# Recognition of a type I restriction endonuclease by a minibinder

The target was a type I restriction endonuclease from Thiolapillus sp.

Target sequence: MTKENDIEQRLLTKLQDLKYTYRPDIRDREALEQNFREKFEALNCVTLTDAEFARLLEGIISTDTFACAETLRHPNTFEREDGTPLHYQLVNLKDWCRNSFEVVNQLRINTKSSFQRYDVILLLNGLPLVQIELKTLQ

Starting binder sequence: MLRELLRALGEELKGRRNVVFYVRVQKSPFDLDSPPPYPFPPEGEEEEEEEEEDVPTVYLYGVDNEELIEEVRRELAPYGVRLRVVR

Co-folded model of the target and the binder:
């Protein structure tokens, strides 16, 4: 067991003591996206079609507004397939305790140019907002 | 949330030598194309800080808010952890 692996495991344990739910089952992009769908639908009390979710996700990925950790700027209106508006939230700002905090490790993402593995990712309502990489120097 | 995370990081780094965390706050969710490069220094920061590499260090990416940066620095200071901000 490497020193980096030992430190990673201790961090995961500390985060669980802080009430982050450890998700060892989330190891690729599909699992990551499905978890976000479940969290979003629960938070907003909706069920999306597959096409609606794909469009929602594309819109969220193109948004550059998540720079401030305590305040999220987000689009809050989404047009459903039937043309009606969905007013939604990505974070429960009124009741912080109702948000879902999760931690994943060793997430593997394929891109067109490379295969990436991430040490630790923090999720807020299924959104990967904080990335933590650990290195030991020689 | 952030303050509690920083305390957890500080506790894991306290007293350790030659350990670095690279912490990136995502500007766009699900944009996970590239983690920070390892084992070389973060891009755009080639300042002459070549000494004291055994000091535990956090490199912070994706944060431009100076008030937040100072809060991060303040939370890490009791643990003896150096903060380096990459803009």
């Amino acid at each position: 067991m490497t020193k980096e692996n030992d430190i990673e495991q201790r961090l995961l344990t500390k985060l669980q003591d802080l009430k982050y739910t450890y998700r060892p089952d989330i190891r690729d992009r599909e699992a990551l996206e499905q978890n976000f769908r479940e969290k979003f639908e629960a938070l907003n009390c909706v069920t999306l079609t597959d096409a609606e979710f794909a469009r929602l996700l594309e819109g969220i990925i193109s948004t550059d507004t998540f720079a401030c950790a305590e305040t999220l700027r987000h689009p809050n209106t989404f047009e459903r397939e039937d043309g009606t508006p969905l007013h939604y939230q990505l974070v429960n700002l009124k009741d912080w305790c109702r948000n879902s905090f999760e931690v994943v490790n060793q997430l593997r993402i394929n891109t067109k140019s490379s295969f990436q593995r991430y040490d630790v990712i923090l999720l807020l309502n299924g959104l990967p907002l904080v990335q933590i990489e650990l290195k030991t120097l020689q | 949330m952030l303050r509690e995370l920083l305390r957890a990081l500080g506790e894991e780094l306290k007293g350790r030598r030659n350990v670095v965390f690279y912490v990136r706050v995502q500007k766009s969710p699900f944009d996970l194309d590239s983690p920070p490069p390892y084992p070389f220094p973060p891009e755009g920061e080639e300042e002459e800080e070549e000494e004291e590499e055994d000091v535990p260090t956090v490199y912070l990416y994706g944060v431009d808010n100076e008030e937040l940066i100072e809060e991060v620095r303040r939370e890490l200071a009791p643990y003896g952890v150096r903060l380096r901000v990459v803009r």

All structures and effects on binding were computed rather than measured, each verdict reflecting how a predictive model judged the interface.

## Trial 1. V20E

V20E was predicted to be neutral, and the parent sequence was retained. At this position in the binder's first strand, glutamate preserved valine's backbone hydrogen bond with target Lys135 and its contact with Leu137. Backbone pairing can accommodate quite different side chains.

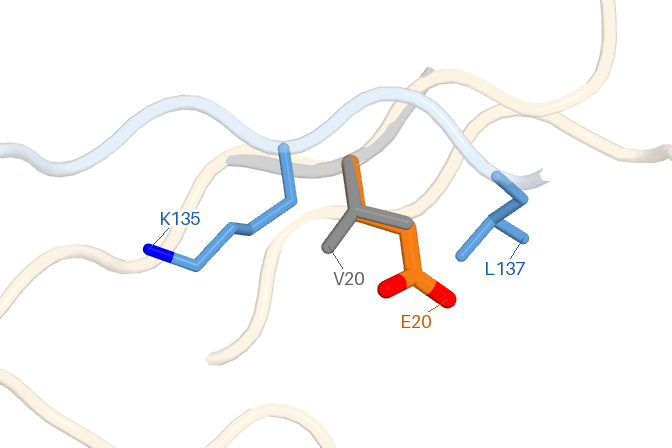
V20E beside target Lys135 and Leu137, with the old side chain gray, the new one orange and target residues blue. The close-ups each come from a single predicted structure, whose polar contacts are dashed; the text counts only contacts that most of the models share.

## Trial 2. E11Y/R24G/Y38D

E11Y/R24G/Y38D was predicted to impair binding severely. In the binder's first helix, both position 11 and neighboring Glu12 lost their salt bridges to target Lys14. Binder Gly24 kept the backbone bond to target Gln131 but lacked arginine's packing, while position 38 remained unengaged. Lost charge pairing and a more flexible strand may both have contributed.

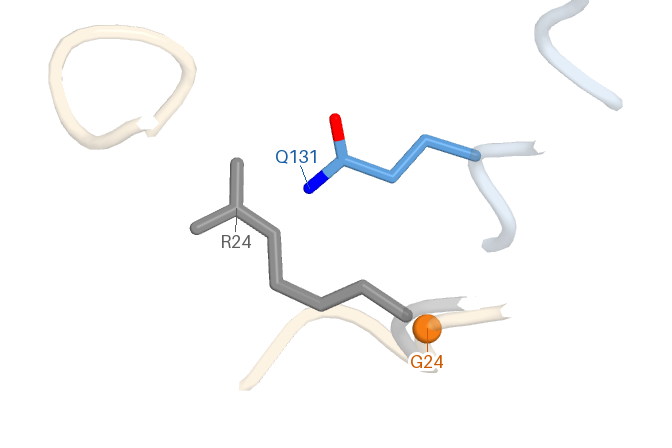
R24G beside target Gln131.

## Trial 3. A8D/V19W/L32V

A8D/V19W/L32V ranked far lower than the parent sequence. Binder Asp8 still touched target Lys14, and the bulky Trp19 reached beyond target Ile7 to Lys3, Glu4, Lys135 and Thr136. In the binder's loop, Val32 lost both packing and a hydrogen bond with target Tyr118. No replacement could be blamed individually, but broader contact did not ensure a better design.

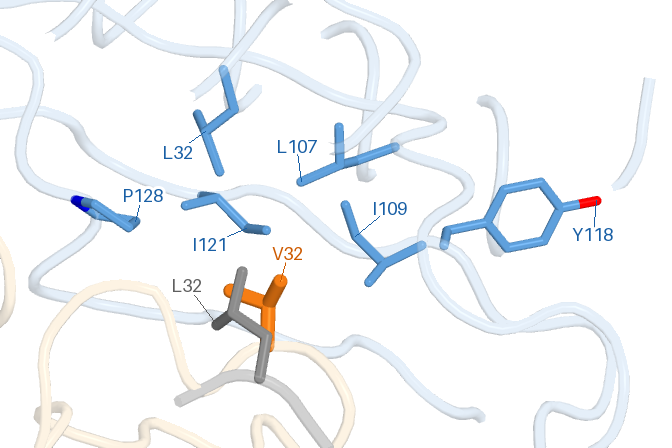
L32V among target residues including Ile109, Tyr118 and Pro128.

## Trial 4. F30T

F30T was predicted to be harmless, though it was not adopted. The ring of binder Phe30 had rested in a hydrophobic patch formed by target Leu32, Phe36, Leu57, Ile61, Leu127 and Pro128, whereas threonine made no lasting contact. Binder Met1 and Glu4 newly reached target Tyr20 and Leu18, but the contacts did not readily explain this tolerance.

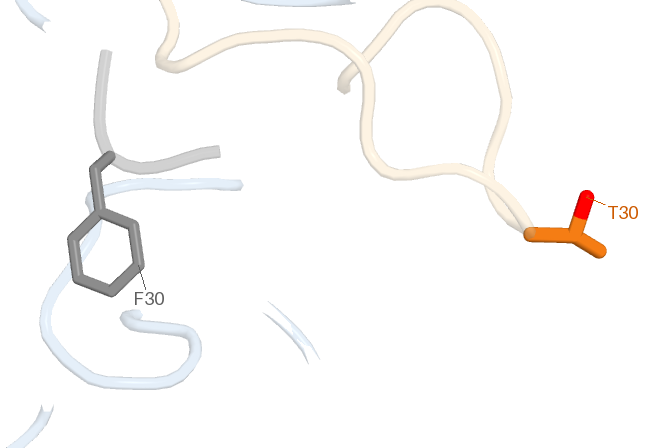
F30T, with the old binder superimposed on the new pose and no target residue near enough to draw.

## Trial 5. E53A

E53A ranked level with the parent sequence, which stayed unchanged. Neither glutamate nor alanine at this site in the binder's second helix consistently touched the target, which probably explained the indifference.

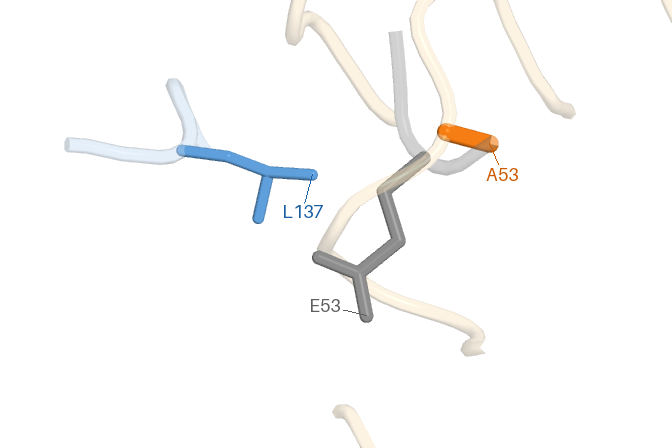
E53A shown with target Leu137.

## Trial 6. K27R/L32F

Together, K27R/L32F were predicted to be neutral and were not kept. Binder Arg27 formed a backbone hydrogen bond with target Phe66, which lysine had only grazed. Binder Phe32 retained leucine's partners and added target Leu32, Leu107 and Ile121, while binder Phe30 lost target Leu127. The site apparently accepted a larger hydrophobic group without rewarding it.

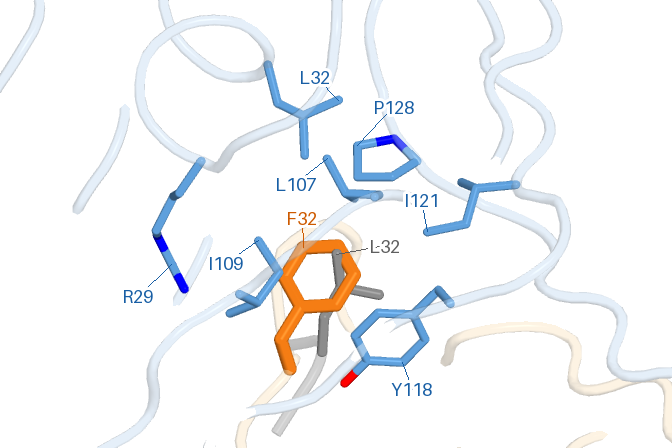
L32F among target residues including Leu107, Ile109, Tyr118 and Ile121.

## Trial 7. E12K/V25R/P35S

E12K/V25R/P35S was predicted to be strongly deleterious, and no reliable arrangement of the complex emerged. Binder Glu12 had formed salt bridges with target Arg10 and Lys14, so lysine plausibly turned attraction into repulsion. Binder Val25 and Pro35 had made only glancing contacts, although their replacements could also have contributed.

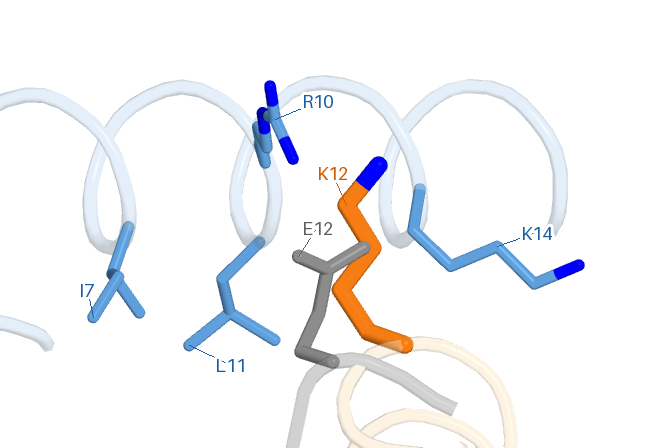
E12K with target Ile7, Arg10, Leu11 and Lys14.

## Trial 8. N18G

N18G was predicted to improve binding and entered the parent sequence. In the loop preceding the binder's first strand, glycine gave up asparagine's packing against target Leu137 but kept the backbone hydrogen bond. The contacts did not explain the gain; glycine's conformational freedom may have eased entry into the strand.

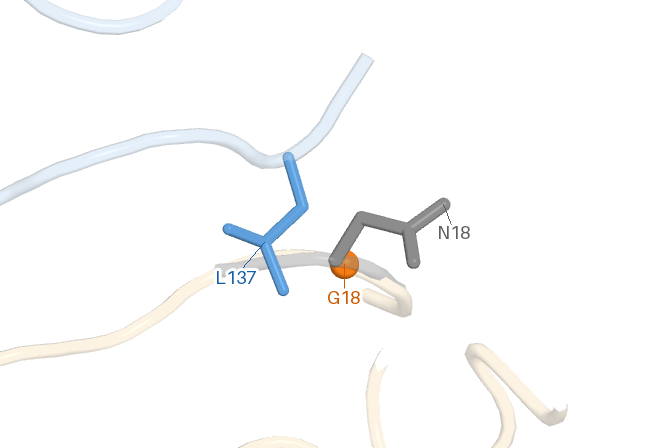
N18G beside target Leu137.

## Trial 9. F21I/F30L

F21I/F30L ranked about the same as the parent sequence and was set aside. In the binder's strand, Ile21 kept target Leu134 but lost Ile7 and Leu11. Binder Leu30 covered most of the hydrophobic patch, missing target Glu33 and Phe36. A new salt bridge from binder Arg16 to target Asp6, and a hydrogen bond from binder Arg17 to target Lys3, may have compensated.

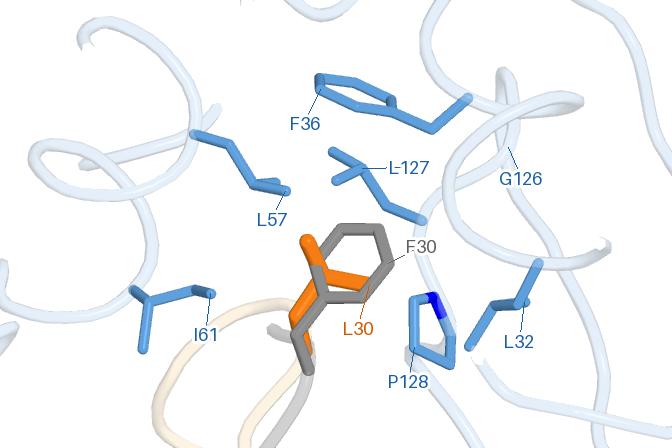
F30L among target residues including Leu32, Phe36, Leu57 and Ile61.

## Trial 10. K27E

The charge reversal K27E was predicted to be harmful. In this parent sequence, binder Lys27 made backbone hydrogen bonds with target Thr65 and Phe66, whereas glutamate merely brushed that region. Repulsion from target Asp64 may have displaced the loop, consistent with the earlier tolerance of arginine.

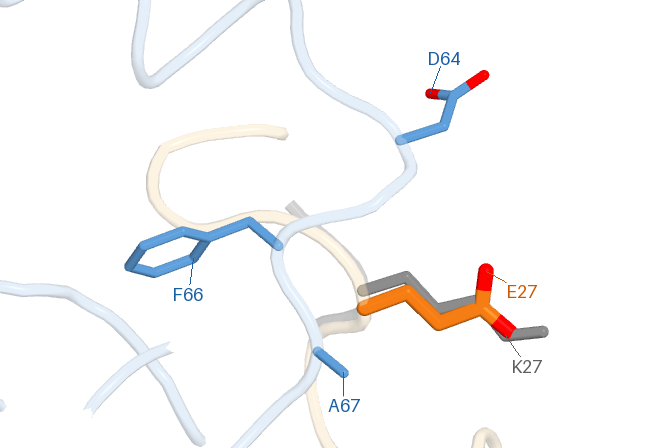
K27E near target Asp64, Phe66 and Ala67.

## Trial 11. R16P/V19L/S34N

R16P/V19L/S34N was predicted to impair binding greatly. Binder position 16 exchanged target Ile7 for Lys3, binder Leu19 added target Leu134, and binder Asn34 lost the hydrogen bond to target Tyr118. Binder Phe21 also withdrew from target Ile7 and Leu11. Proline may have distorted the approach to the strand, but its effect was not isolated.

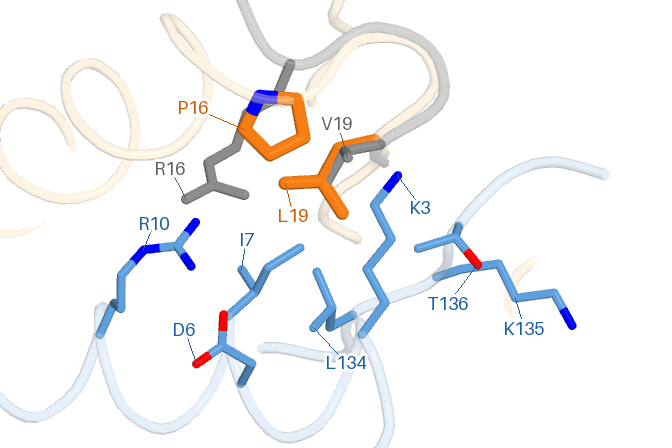
V19L and R16P with target residues including Lys3, Ile7 and Leu134.

## Trial 12. V23H/P36L

V23H/P36L ranked far lower, and the binder could not be placed with confidence. Its Val23 had lain against target Ile132, and its Pro36 against target Tyr118. A larger, polar histidine may have suited the nonpolar strand contact poorly, though this trial could not separate the replacements.

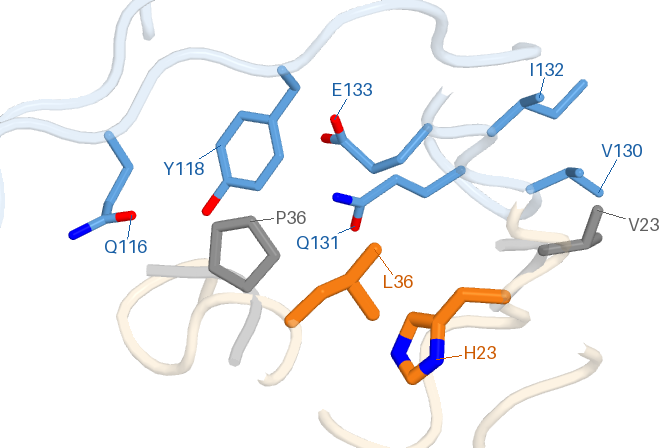
P36L and V23H with target residues including Tyr118, Ile132 and Glu133.

## Trial 13. L9Y

On its own, L9Y was predicted to be highly deleterious. Both leucine and tyrosine in the binder's first helix touched target Leu11, so the contacts offered no explanation. The bulkier ring and its hydroxyl may have fitted poorly in a space suited to leucine.

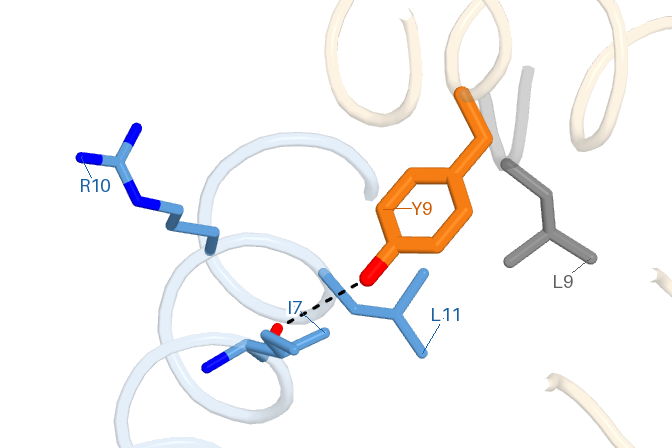
L9Y beside target Ile7, Arg10 and Leu11.

## Trial 14. Q26F/P36L

Q26F/P36L was predicted to be beneficial, and both replacements were carried forward. Binder Phe26 preserved glutamine's backbone bond and packing with target Leu129 while spreading onto Ile121, Pro128, Val130 and Gln131. Binder position 36 moved from target Tyr118 to Glu133, and binder Ser34 lost its bond to Tyr118.

Aromatic coverage of a largely nonpolar surface was a plausible, unproven cause. The acceptance of Leu36 here also pointed toward His23 as the liability in trial 12.

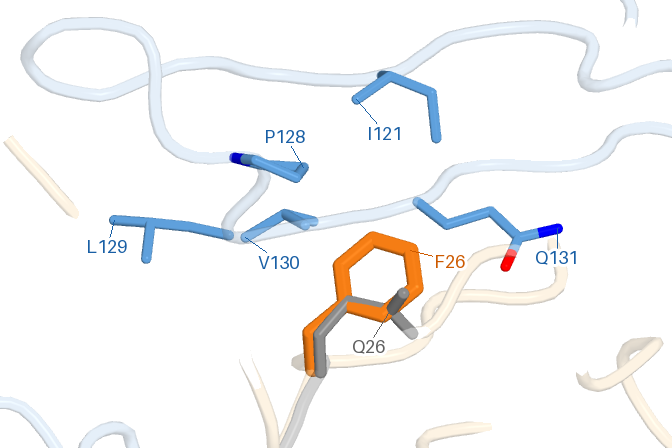
Q26F with target Ile121, Pro128, Leu129, Val130 and Gln131.

## Trial 15. M1V

M1V ranked much lower than the parent sequence. The binder's terminal methionine had spanned target Tyr20 and Phe101, but valine reached only Phe101. Binder Glu4 and Phe21 also lost target Leu18 and Leu11, respectively. A long, flexible side chain apparently helped seat this end of the binder.

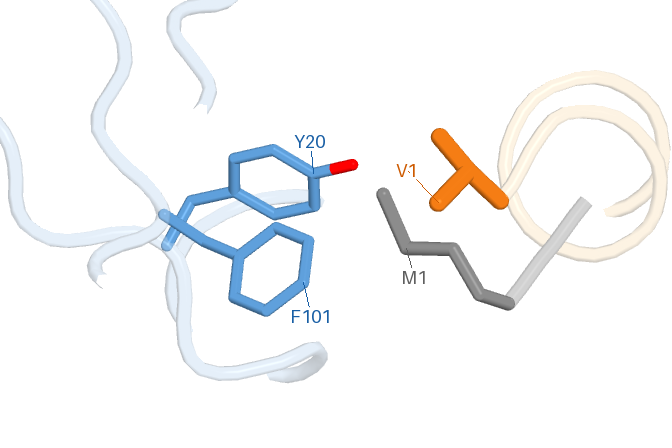
M1V beside target Tyr20 and Phe101.

## Trial 16. D54Y

D54Y was predicted to be neutral, leaving the parent sequence as it was. Neither side chain in the binder's second helix made a persistent target contact, so the large chemical change probably had little to act on.

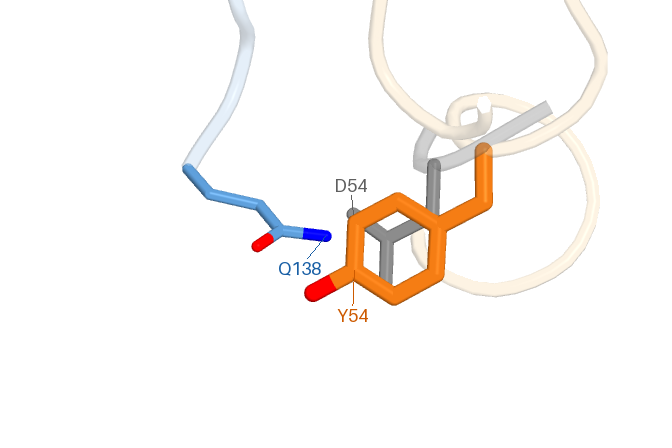
D54Y shown with target Gln138.

## Trial 17. V19K/F26Y

V19K/F26Y was predicted to impair binding. Binder Lys19 kept target Ile7 and gained a hydrogen bond to Thr136, while binder Tyr26 kept phenylalanine's contacts and bonded to target Gln131. Binder Leu32 lost its packing with target Tyr118. The new bonds may not have repaid the cost of stripping water from polar groups.

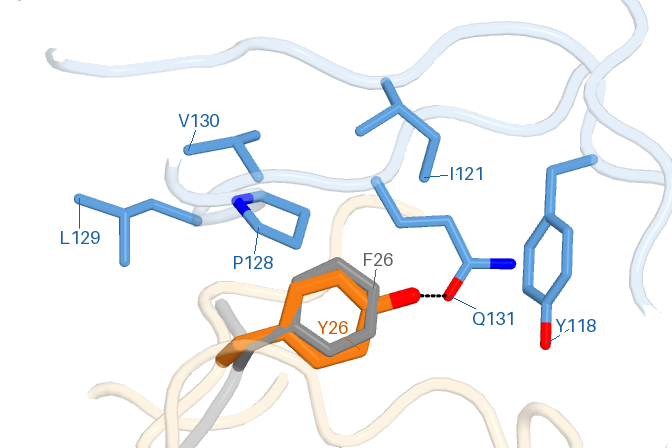
F26Y among target residues including Tyr118, Ile121 and Gln131.

## Trial 18. A8V/S28R/D54Y

A8V/S28R/D54Y ranked higher and became the parent sequence. In the binder's helix, Val8 extended alanine's contact with target Lys14 to Leu18. Binder Arg28, replacing a loosely engaged serine, hydrogen-bonded to the backbone of target Ile61 and lay against Asp64, whose charge would complement it. Binder Tyr54 remained unengaged and had been neutral alone, suggesting that Val8, Arg28 or both supplied the gain.

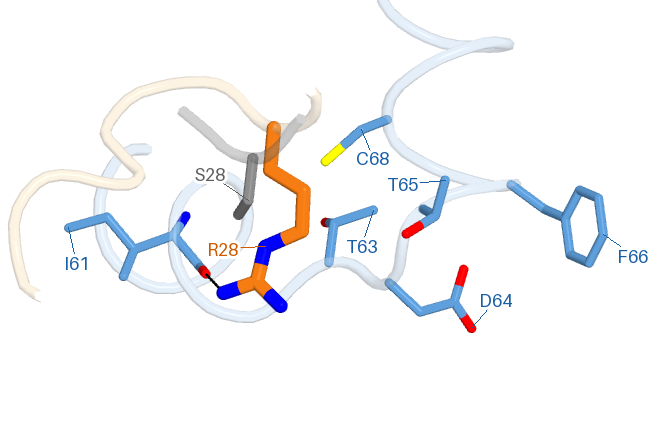
S28R near target residues including Ile61, Thr63 and Asp64.

## Trial 19. V20E/R28S

V20E/R28S was predicted to be harmful and was discarded. Binder Glu20 kept its backbone bond with target Lys135 but lost Leu137. Binder Ser28 bonded to the backbone of target Ile61 and Thr63 but lacked the Asp64 contact. The earlier neutrality of V20E implicated the loss of arginine, although glutamate had then retained the Leu137 contact.

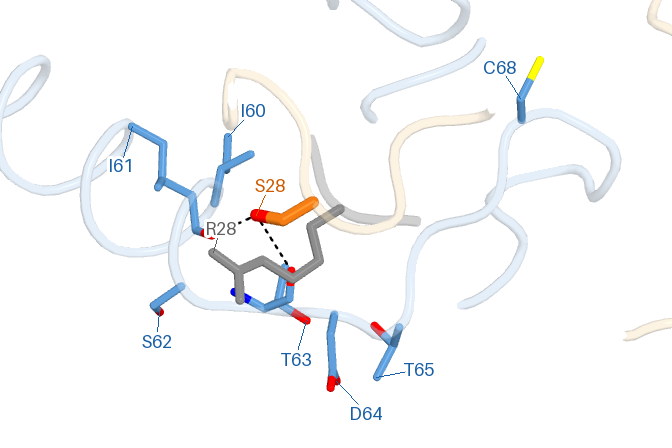
R28S near target residues including Ile61, Thr63 and Asp64.

## The final design and the target's preferences

The best design came from trial 18. It carried A8V/N18G/Q26F/S28R/P36L/D54Y, ranked far higher than the start, and had a confidently predicted interface.

Final binder sequence: MLRELLRVLGEELKGRRGVVFYVRVFKRPFDLDSPLPYPFPPEGEEEEEEEEEYVPTVYLYGVDNEELIEEVRRELAPYGVRLRVVR

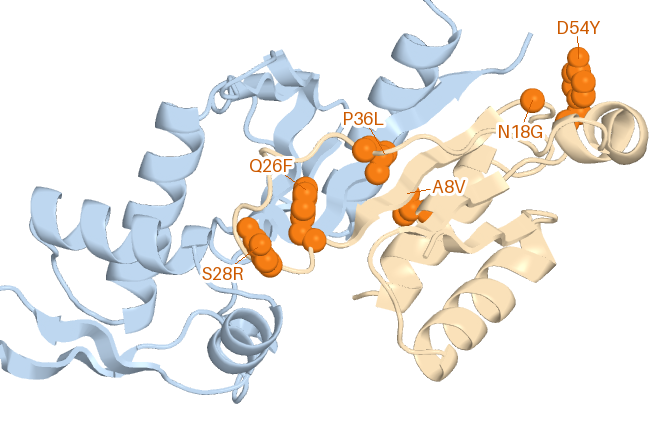
The final complex, with the target pale blue, the binder pale orange and side chains differing from the start as orange spheres.

The predictions favored a binder whose backbone at positions 18, 20, 22, 24 and 26 paired with the target segment from Leu137 to Leu129. Glycine suited binder position 18, and phenylalanine apparently suited 26, near target Ile121 and Pro128. Valine remained the safest choice at binder positions 19 and 23, although alternatives were tested only in combinations.

Toward the binder's amino terminus, the favored pattern was a long Met1 against target Tyr20 and Phe101, aliphatic residues at binder positions 8 and 9, and acidic ones at 11 and 12 facing the target's Arg10 and Lys14 patch. In the binder's loop, it was positive charge at 27 and probably 28, near target Asp64, with leucine or phenylalanine at binder position 32 reaching target Tyr118. Binder positions 30, 53 and 54 were permissive.

The predictions argued directly against valine at binder position 1, tyrosine at 9 and glutamate at 27, and less directly against removing the helix's acidic residues or placing polar groups at nonpolar contacts.